# Exploring a minibinder against a legume transferase

An arginine on a strand of this Fabaceae transferase faces the binder, with other basic residues and a stretch of hydrophobic loop nearby. The binder is a helical protein of 71 residues.

Target sequence: MPAGLVAGISQSLPKLKIEAVLSVRPWKVSEPRRVRQVLMSDTDTIVKTKGIHGCYQIVLYYEFLNEKECDKFLAGWIVESLSSALVEHPLLSGRLKRKDSDEHETLLEIVSNDSGIRLYEVRFPMVLSEFLALRAEKEHLEAELVFWKDIDEHNPQFSPLFYVQVTQFECGGYTIGISCSLLLADALVVKNFLKTWADIHYSMLLQREEIKTPIFHHPLFYEPPPADVINRTRCRRAHGIAFKVTTKDLNLNQEFWREVAMLCIEEAEQKLHKREWTEFSLFVKESCEVIKVEGHSKSGYCKKVLEQSLKNEISGGTWNDFGKCVMFHEGNKPVLVSRWIGSIVDDGIVVVVPSPEEKASAVITVSLP

Starting binder: SREKLIEIIEEASELLDEYIKNGFDPELFDRLLDVADQVGDLSLEEQKEASKRIEELFKERGLEARIRVPE

The two are predicted to dock like this:
């Protein structure tokens, strides 16, 4: 099949141009430093390597409102507002660290050390409406609007956990693309960050006369690099299916979450007609300070009957309504919002987020390859 | 520590030279940023010093960089 050599190379999309690559740090020192423990299975080496690779990705699409000062504000003030938003979300600017007192156990943690997030300012030499038409047929083309470099398994302290790509299209359209490690975020965390950022940005625009020089921006390259960014990780993409689970069981330990995860997987297999996968990674966000990551094989799990109090609800509406209020300018709502889970590992991914307010309830997101 | 500061500056200098030699390769630039971000692990005084040293490395090569140290 000679088509694989010829048809696969960028025939329908022009090459994007990287205008700037920036590290954006919170403008204020993060004190006290926050730590999130990442607890990985000690009995499965595969879990340690696979559990750090997933990311949550989102693209917000905006039409241009044709205000000439917006270009200057977008290029300069979006970085300033981003730096301010990071003060309120210090773990996003953090890094993974190995905390290992001997070689028999490896503990990872995320430390809010103000290392920053990575920002790409990009120009796409096409009109946004043309991209949207192509996207409607080939959703995977949205990978061009996010940036993700997979975490370095051997030196994870070098890897940013959060990336932002701002893409300007011809005729004023633009997108905000987010990539965030699953070790940091679920959809709610990213939603709250985006809302904070946009609100700060809008507030800064209202107070133009009080904002001095936007000098936080630092372009670290002399010439535009080639459009194809070699360091971009190509991820497999799947939309998650969200389940709301409630139970009368008062013992919500790890074994309970494993059992509930399997039930949600079976439901997702049925809805997605996907049964060819063999392994999955389970992420359980136990608290703001602890996330547990386990690798599992599909085979060998015994299905247990759960009590009638367990409810399987699909929360598609909450995912679909995400981003309506994320306005960087007054009245400029996103015209489209896309969300997915990306990974280089061809496994299932299950993310459990227990409710902090409602004991015995959780949202469980399942993504099948 | 002082030793970590020196390591960061030396590695950044080498990557910057390779970046230029290889036609401003974006992969090398990303690796340079990954190394430079390690200044977050230094004391605030060392961060100020490292940031100035890195900015000087760029300037010596006809390039510009600006690094903001948190307050």
């Amino acid at each position: 099949m000679p088509a694989g050599l010829v048809a696969g190379i960028s025939q329908s999309l022009p090459k994007l141009k990287i205008e700037a690559v920036l590290s954006v740090r919170p403008w204020k020192v993060s004190e006290p430093r926050r730590v999130r423990q990442v607890l990985m299975s000690d009995t499965d080496t595969i879990v340690k390597t696979k559990g750090i690779h997933g990311c949550y990705q989102i693209v917000l699409y905006y039409e241009f409102l044709n205000e000439k000062e917006c270009d200057k504000f977008l290029a300069g003030w979006i970085v300033e507002s981003l730096s301010s938003a990071l003060v309120e979300h210090p773990l996003l600017s953090g890094r993974l660290k190995r905390k290992d007192s001997d070689e028999h156990e490896t503990l990872l943690e995320i430390v809010s050390n103000d290392s920053g997030i990575r920002l790409y300012e990009v120009r796409f030499p096409m009109v946004l409406s043309e991209f949207l038409a192509l996207r409607a047929e080939k959703e995977h083309l949205e990978a061009e609007l996010v940036f993700w470099k997979d975490i370095d398994e051997h030196n994870p302290q070098f890897s940013p956990l959060f990336y932002v790509q701002v893409t300007q299209f011809e005729c004023g359209g633009y997108t905000i693309g987010i990539s965030c490690s699953l070790l940091l975020a679920d959809a709610l965390v990213v939603k709250n960050f985006l809302k904070t950022w946009a609100d700060i940005h809008y507030s800064m625009l209202l107070q133009r006369e009080e904002i001095k020089t936007p000098i936080f921006h630092h372009p670290l390259f002399y010439e535009p690099p080639p459009a194809d960014v070699i360091n971009r990780t190509r991820c497999r993409r799947a939309h998650g299916i969200a389940f709301k689970v409630t139970t009368k069981d008062l013992n919500l330990n790890q074994e309970f979450w494993r059992e509930v995860a399997m039930l949600c997987i079976e439901e997702a297999e049925q809805k997605l007609h996907k049964r060819e996968w063999t392994e999955f990674s389970l992420f359980v966000k136990e608290s703001c300070e602890v996330i547990k990551v386990e690798g599992h094989s599909k085979s060998g799990y015994c299905k247990k009957v759960l009590e009638q109090s367990l409810k399987n609800e699909i929360s598609g509406g909450t995912w679909n309504d995400f981003g309506k209020c994320v306005m960087f300018h007054e009245g400029n709502k996103p015209v489209l919002v896309s969300r997915w889970i990306g990974s280089i590992v061809d496994d299932g991914i299950v993310v459990v987020v227990p409710s902090p307010e409602e004991k015995a309830s959780a949202v469980i997101t399942v993504s099948l390859p | 520590s002082r030793e970590k500061l020196i390591e960061i500056i030396e590695e950044a200098s080498e990557l910057l030279d390779e970046y230029i030699k290889n036609g401003f390769d974006p992969e090398l630039f990303d690796r340079l940023l990954d190394v430079a971000d390690q200044v977050g692990d230094l004391s605030l005084e060392e961060q100020k010093e490292a940031s100035k040293r890195i900015e000087e490395l760029f300037k010596e090569r006809g390039l510009e960089a600006r690094i903001r140290v948190p307050e």

All structures and binding outcomes here come from computation, and none has been measured.

At the outset, the binder's second helix sets Asp30, Asp34 and Asp37 against that arginine, the target's Arg118, while its tail reaches the target's Trp27 and Val29. Each variant makes one change to the best design so far and is compared with it.

## Q38R

The binder's Gln38, in helix 2, rests against the target's Phe158. What's the binding verdict on Q38R?

Prediction: Strongly unfavorable, with much weaker binding.

Arginine only grazes the target's Arg25. The binder shifts, gaining some contacts but losing hydrogen bonds to the target's Tyr120 and Ser115. Added positive charge probably suits this basic surface poorly. The starting design stays.

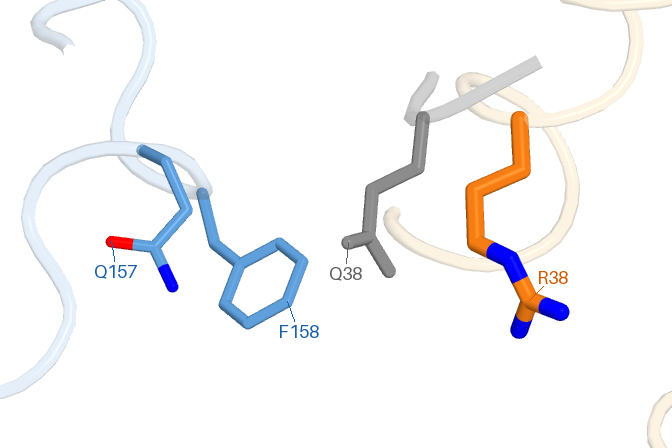
Q38R near the target's Gln157 and Phe158, with the old side chain gray, the new one orange and target residues blue. In every panel, a dashed line is a polar contact in that particular model; the text goes by what most predictions agree on, which may be fewer bonds.

## D41N

In helix 2, the binder's Asp41 forms a salt bridge with the target's Lys97 and a hydrogen bond with Asn113. Is D41N deleterious to binding?

Prediction: No, it is advantageous.

Asparagine gives up the salt bridge but hydrogen-bonds to the target's Ser115 and Asn113 backbone. Its amide can donate hydrogen bonds as well as accept them, which may suit this loop, although the binder also shifts and exchanges contacts elsewhere. D41N is carried forward.

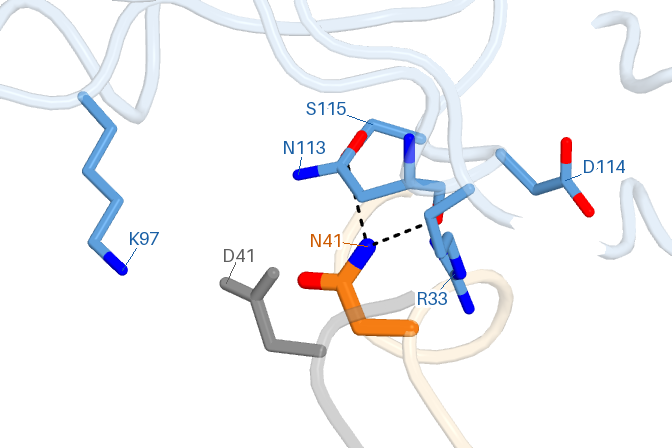
D41N beside the target's Lys97, Asn113 and Ser115.

## L63W

The binder's loop residue Leu63 initially touches the target's Tyr222, but has no steady partner in the best design so far. Tighter or looser binding after L63W?

Prediction: Much looser.

The variant cannot be placed reliably on the target, so no contacts explain the result. Tryptophan may be too bulky for this part of the binder. Leucine stays.

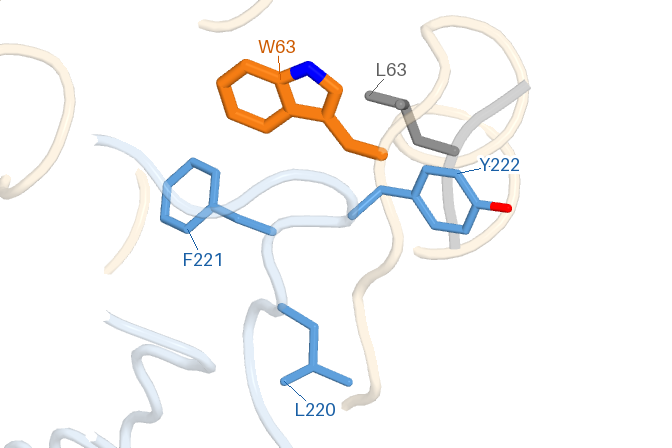
L63W near the target's Leu220, Phe221 and Tyr222.

## Y19T

From helix 1, the binder's Tyr19 hydrogen-bonds to the backbone of the target's Glu223. Is binding impaired by Y19T?

Prediction: Yes, impaired.

Threonine finds no lasting partner, probably because its hydroxyl cannot reach as far. The binder's Phe29 also leaves the target's Pro224 and Pro225, and gains elsewhere apparently fail to compensate. Tyrosine is retained.

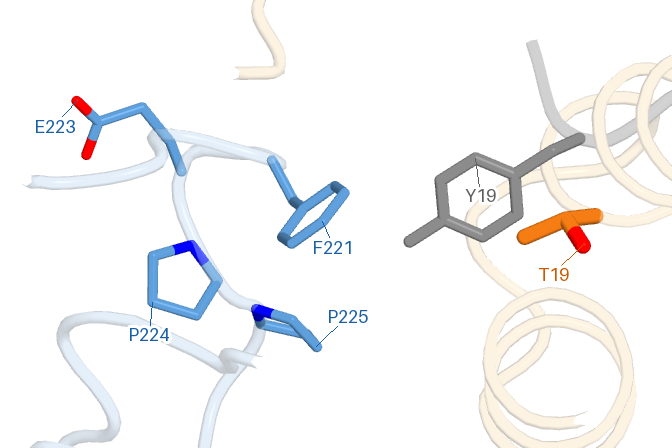
Y19T beside the target's Glu223, Pro224 and Pro225.

## P26L

The binder's Pro26, early in helix 2, brushes the target's Pro225, Val229, Ile230 and Asn231. What does P26L do to the strength of the complex?

Prediction: It strengthens it.

Leucine nestles among the target's Ile18, Phe221, Pro225, Val229 and Ile230, plausibly filling a hydrophobic patch that proline only skims. The binder shifts again: its Glu27 gains a salt bridge to the target's Lys149, and its Tyr19 loses the bond to Glu223. P26L joins D41N in the best design so far.

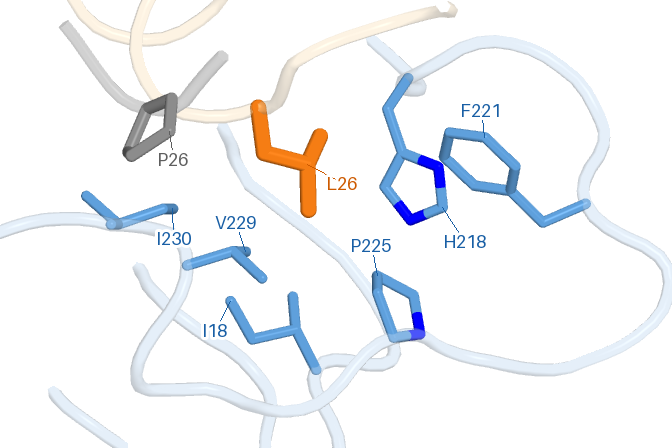
P26L, with the old binder laid onto the new pose, among the target's Ile18, Phe221, Pro225, Val229 and Ile230.

## D30V

In helix 2, the binder's Asp30 forms salt bridges with the target's Arg118 and Lys149, hydrogen-bonds to Arg118 and Tyr120, and touches Ile230. Which direction does affinity move with D30V?

Prediction: Nowhere; it stays about level.

Valine makes only glancing contact with the target's Val21, Arg118 and Tyr120. The contacts do not explain why so much can be lost so cheaply, though the cost of stripping water from aspartate may offset its bonds. Aspartate stays.

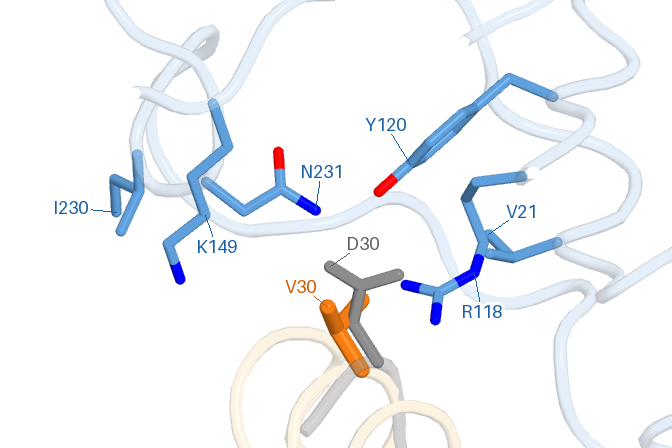
D30V facing the target's Val21, Arg118, Tyr120 and Lys149.

## E27D

The binder's Glu27, also in helix 2, pairs with the target's Lys149 and hydrogen-bonds to the Asn231 backbone. What's the binding verdict on E27D?

Prediction: Indifferent, with no real change.

The shorter acid keeps the backbone bond and lies against the target's Ile230 and Asn231. The binder's Asp34 takes over the pairing with Lys149, which may balance the loss. The change is not adopted.

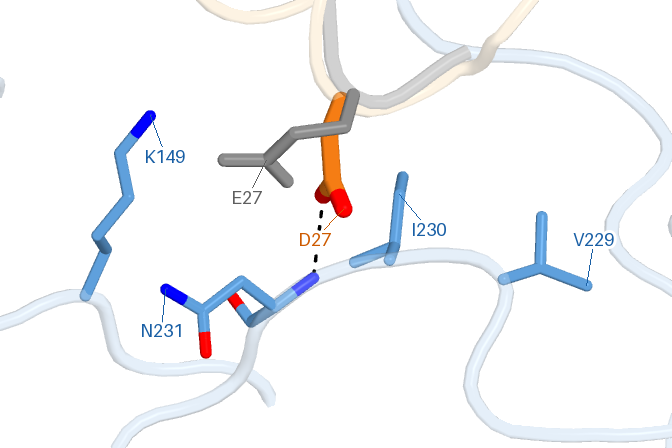
E27D near the target's Lys149, Ile230 and Asn231.

## R66I

Arg66, in the binder's tail, lightly contacts the target's Pro214, Ile215 and Phe216. Is R66I deleterious to binding?

Prediction: No, it is neutral.

Isoleucine settles against the target's Thr213. Removing the charge has little effect, suggesting that arginine's loose contacts contribute little. The best design so far stands.

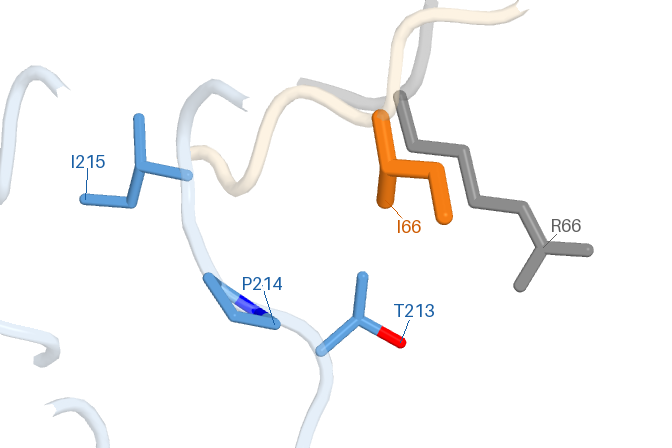
R66I beside the target's Thr213, Pro214 and Ile215.

## L33T

Midway along helix 2, the binder's Leu33 sits against the target's Val21, Leu22, Arg118 and Phe216. Tighter or looser binding after L33T?

Prediction: Far looser.

Threonine keeps only the Arg118 contact, and the binder's Glu27 and Asp30 lose polar bonds too. A small polar side chain probably leaves this hydrophobic spot underfilled and unsettles the helix. Leucine is kept.

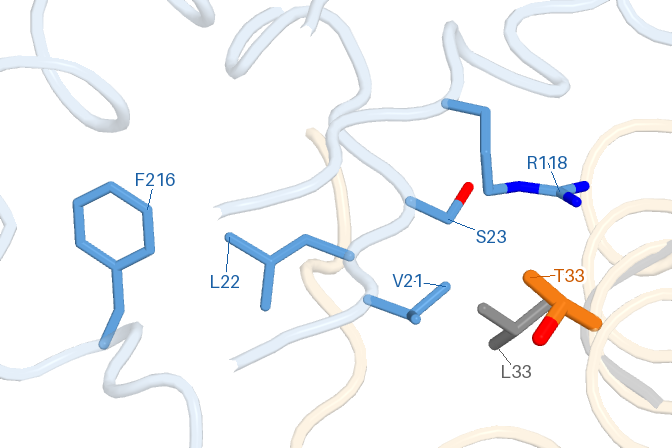
L33T facing the target's Val21, Leu22, Arg118 and Phe216.

## R68Q

In the binder's tail, Arg68 makes a salt bridge with the target's Glu80 and leans on Ile215. Is binding impaired by R68Q?

Prediction: No, it's preserved.

Glutamine instead hydrogen-bonds to the target's Arg25 and Ser83 and touches Phe216. These neutral interactions seem to substitute for the salt bridge without improving on it. Arginine remains.

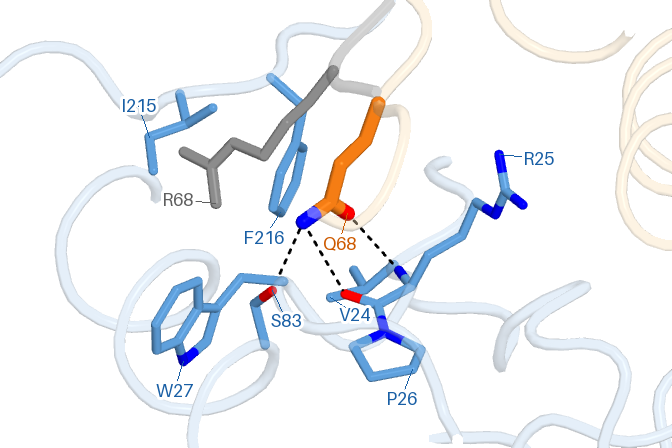
R68Q among the target's Arg25, Ser83, Ile215 and Phe216.

## E11R

The binder's Glu11, in helix 1, has no consistent contact with the target. What does E11R do to the strength of the complex?

Prediction: Nothing notable.

Arginine just reaches the target's Phe158. The position is probably too peripheral for a charge reversal to matter. The change is set aside.

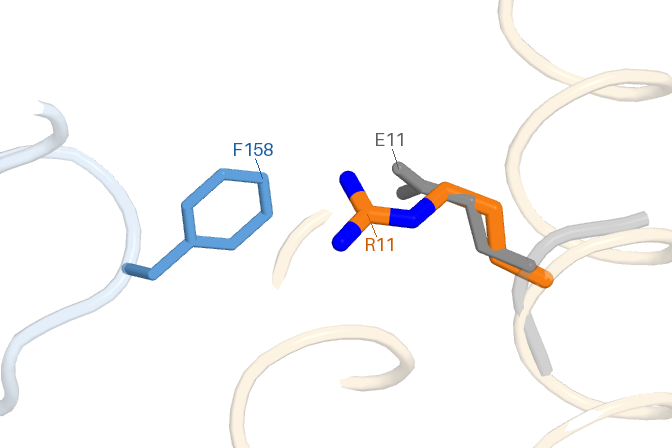
E11R near the target's Phe158.

## A36E

The binder's Ala36, in helix 2, is in faint contact with the target's Phe216. Which direction does affinity move with A36E?

Prediction: Sharply downward.

No dependable binding arrangement emerges, so the reason is uncertain. Although the target's Arg118 is nearby, a longer, charged side chain may not fit where helix 2 lies close to the surface. Alanine stays.

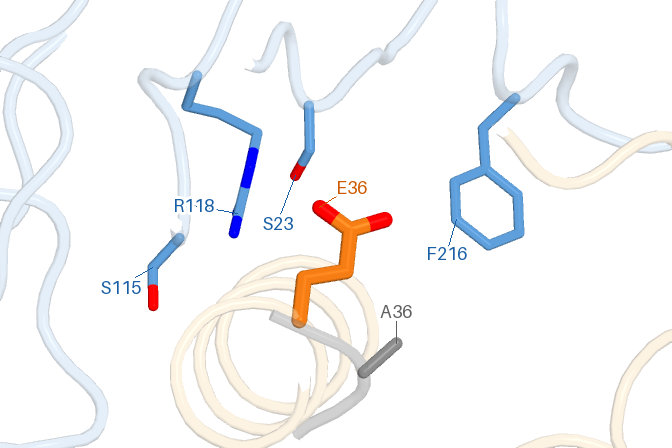
A36E, laid onto the earlier design's pose, near the target's Ser23, Ser115, Arg118 and Phe216.

## E71Q

The binder's C-terminal Glu71 makes backbone-to-backbone hydrogen bonds with the target's Trp27 and Val29, and also rests on Trp27. What's the binding verdict on E71Q?

Prediction: Indifferent; binding is about the same.

Glutamine keeps the backbone bonds but not the close fit against Trp27. The main chain appears to do the work here, regardless of side-chain charge. Glutamate is retained.

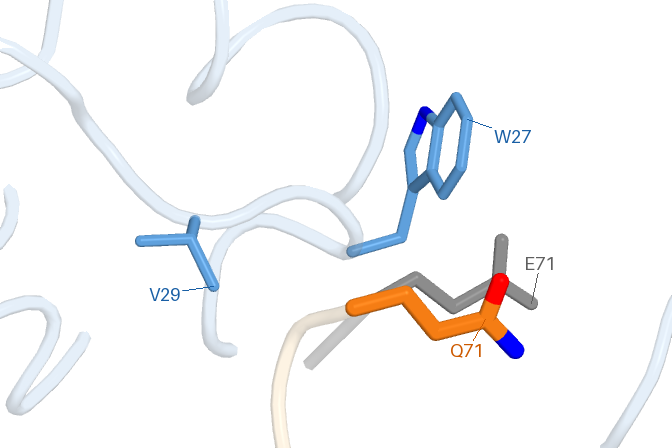
E71Q alongside the target's Trp27 and Val29.

## F29I

From helix 2, the binder's Phe29 presses against the target's Val21 and Phe216. Is F29I deleterious to binding?

Prediction: Yes, deleterious.

Isoleucine holds no steady contact, and the binder's Leu26, Glu27 and Asp30 each lose an interaction. Hydrophobicity alone seems insufficient; the ring's reach and flat shape probably matter. Phenylalanine stays.

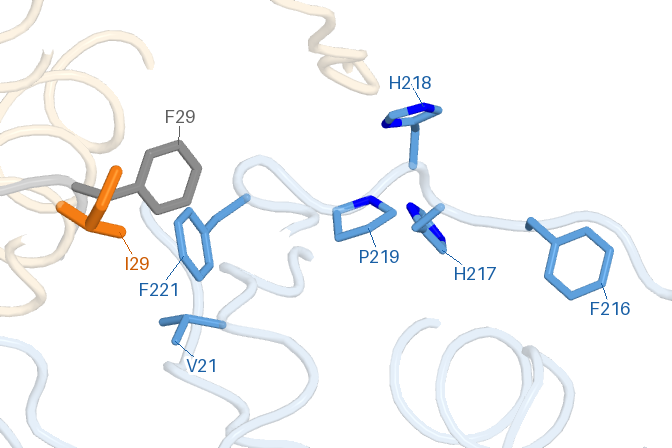
F29I near the target's Val21, Phe216 and Phe221.

## P70M

Pro70, in the binder's tail, lies against the target's Arg25, Lys28 and Val29. Tighter or looser binding after P70M?

Prediction: Looser.

Methionine keeps Arg25 and Val29 but trades Lys28 for Trp27, while the binder's Glu71 loses its packing against that tryptophan. Proline's rigid ring may hold the tail in shape for backbone pairing. Proline is kept.

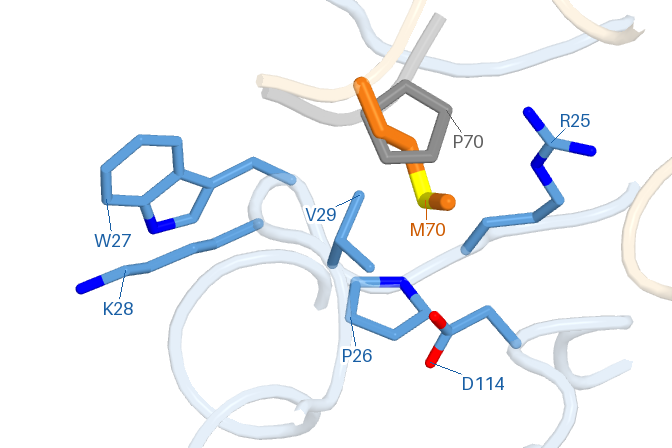
P70M beside the target's Arg25, Trp27, Lys28 and Val29.

## G40Y

The binder's Gly40, late in helix 2, hydrogen-bonds through its backbone to the target's Arg33. Is binding impaired by G40Y?

Prediction: Yes, severely.

The modelled complex has no trustworthy arrangement from which to read contacts. Glycine likely permits a close approach that a large ring would block. Glycine remains.

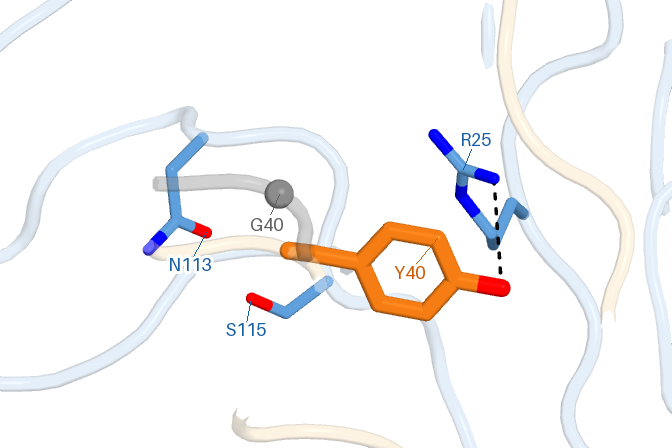
G40Y near the target's Arg25, Asn113 and Ser115.

## R66K

The binder's tail still carries Arg66, skimming the target's Pro214, Ile215 and Phe216. What does R66K do to the strength of the complex?

Prediction: Nothing of note.

Lysine lies against the target's Phe216. Since isoleucine fares similarly, this position seems tolerant of both charge and shape. The change is not carried forward.

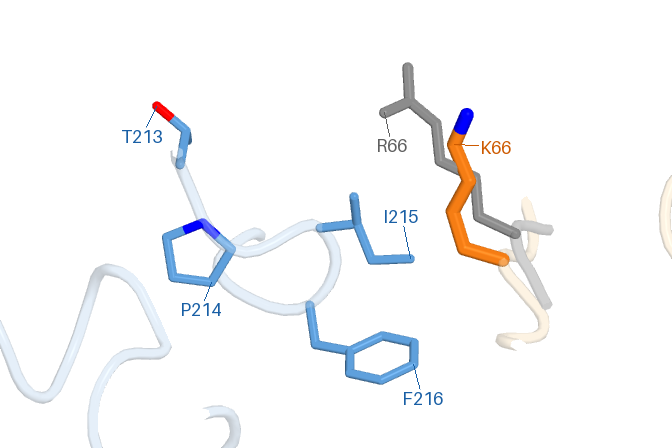
R66K beside the target's Pro214, Ile215 and Phe216.

## The resulting design

The best design overall is P26L/D41N. It is predicted to bind far better than the starting design, and its interface is modelled with confidence.

Final binder: SREKLIEIIEEASELLDEYIKNGFDLELFDRLLDVADQVGNLSLEEQKEASKRIEELFKERGLEARIRVPE

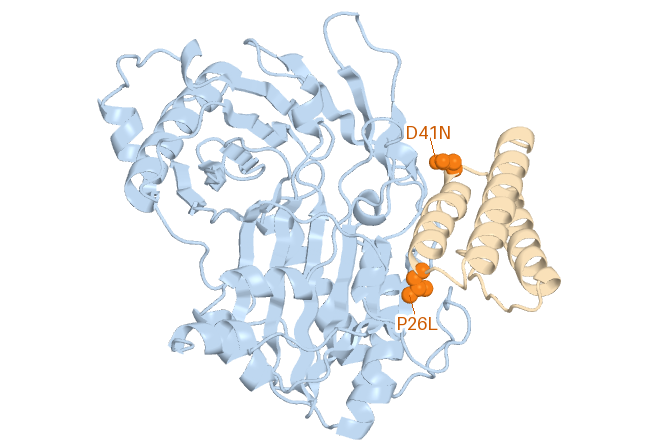
The whole final complex, with the target pale blue, the binder pale orange and the P26L/D41N side chains as orange spheres.

## What this target wants from a binder

The predictions favor a well-fitted hydrophobic face on the binder's helix 2. Leu26 fills the patch around the target's Ile18, Phe221 and Ile230, while aromatic Phe29 and Leu33 cover the target's Val21 and Phe216. Binder positions 36 and 40 appear to need small residues, and position 41 does better with a neutral amide than an acid beside the target's Asn113.

In the binder's tail, the predictions favor Pro70, next to the backbone pairing with the target's Trp27 and Val29. Tyrosine is preferred to threonine at binder position 19, though that comparison precedes the shift that removes its hydrogen bond.

Binder acids complement the target's Arg95, Arg118 and Lys149, but individual salt bridges can be dispensable: Asp30 and Arg68 are replaceable at little predicted cost, while Asp34 and Asp37 remain untested. Binder positions 11, 27, 66 and 71 also tolerate the changes tried.

The predictions argue against shrinking the binder's side chains at 29 and 33, and against arginine at 38, glutamate at 36, tyrosine at 40 or tryptophan at 63.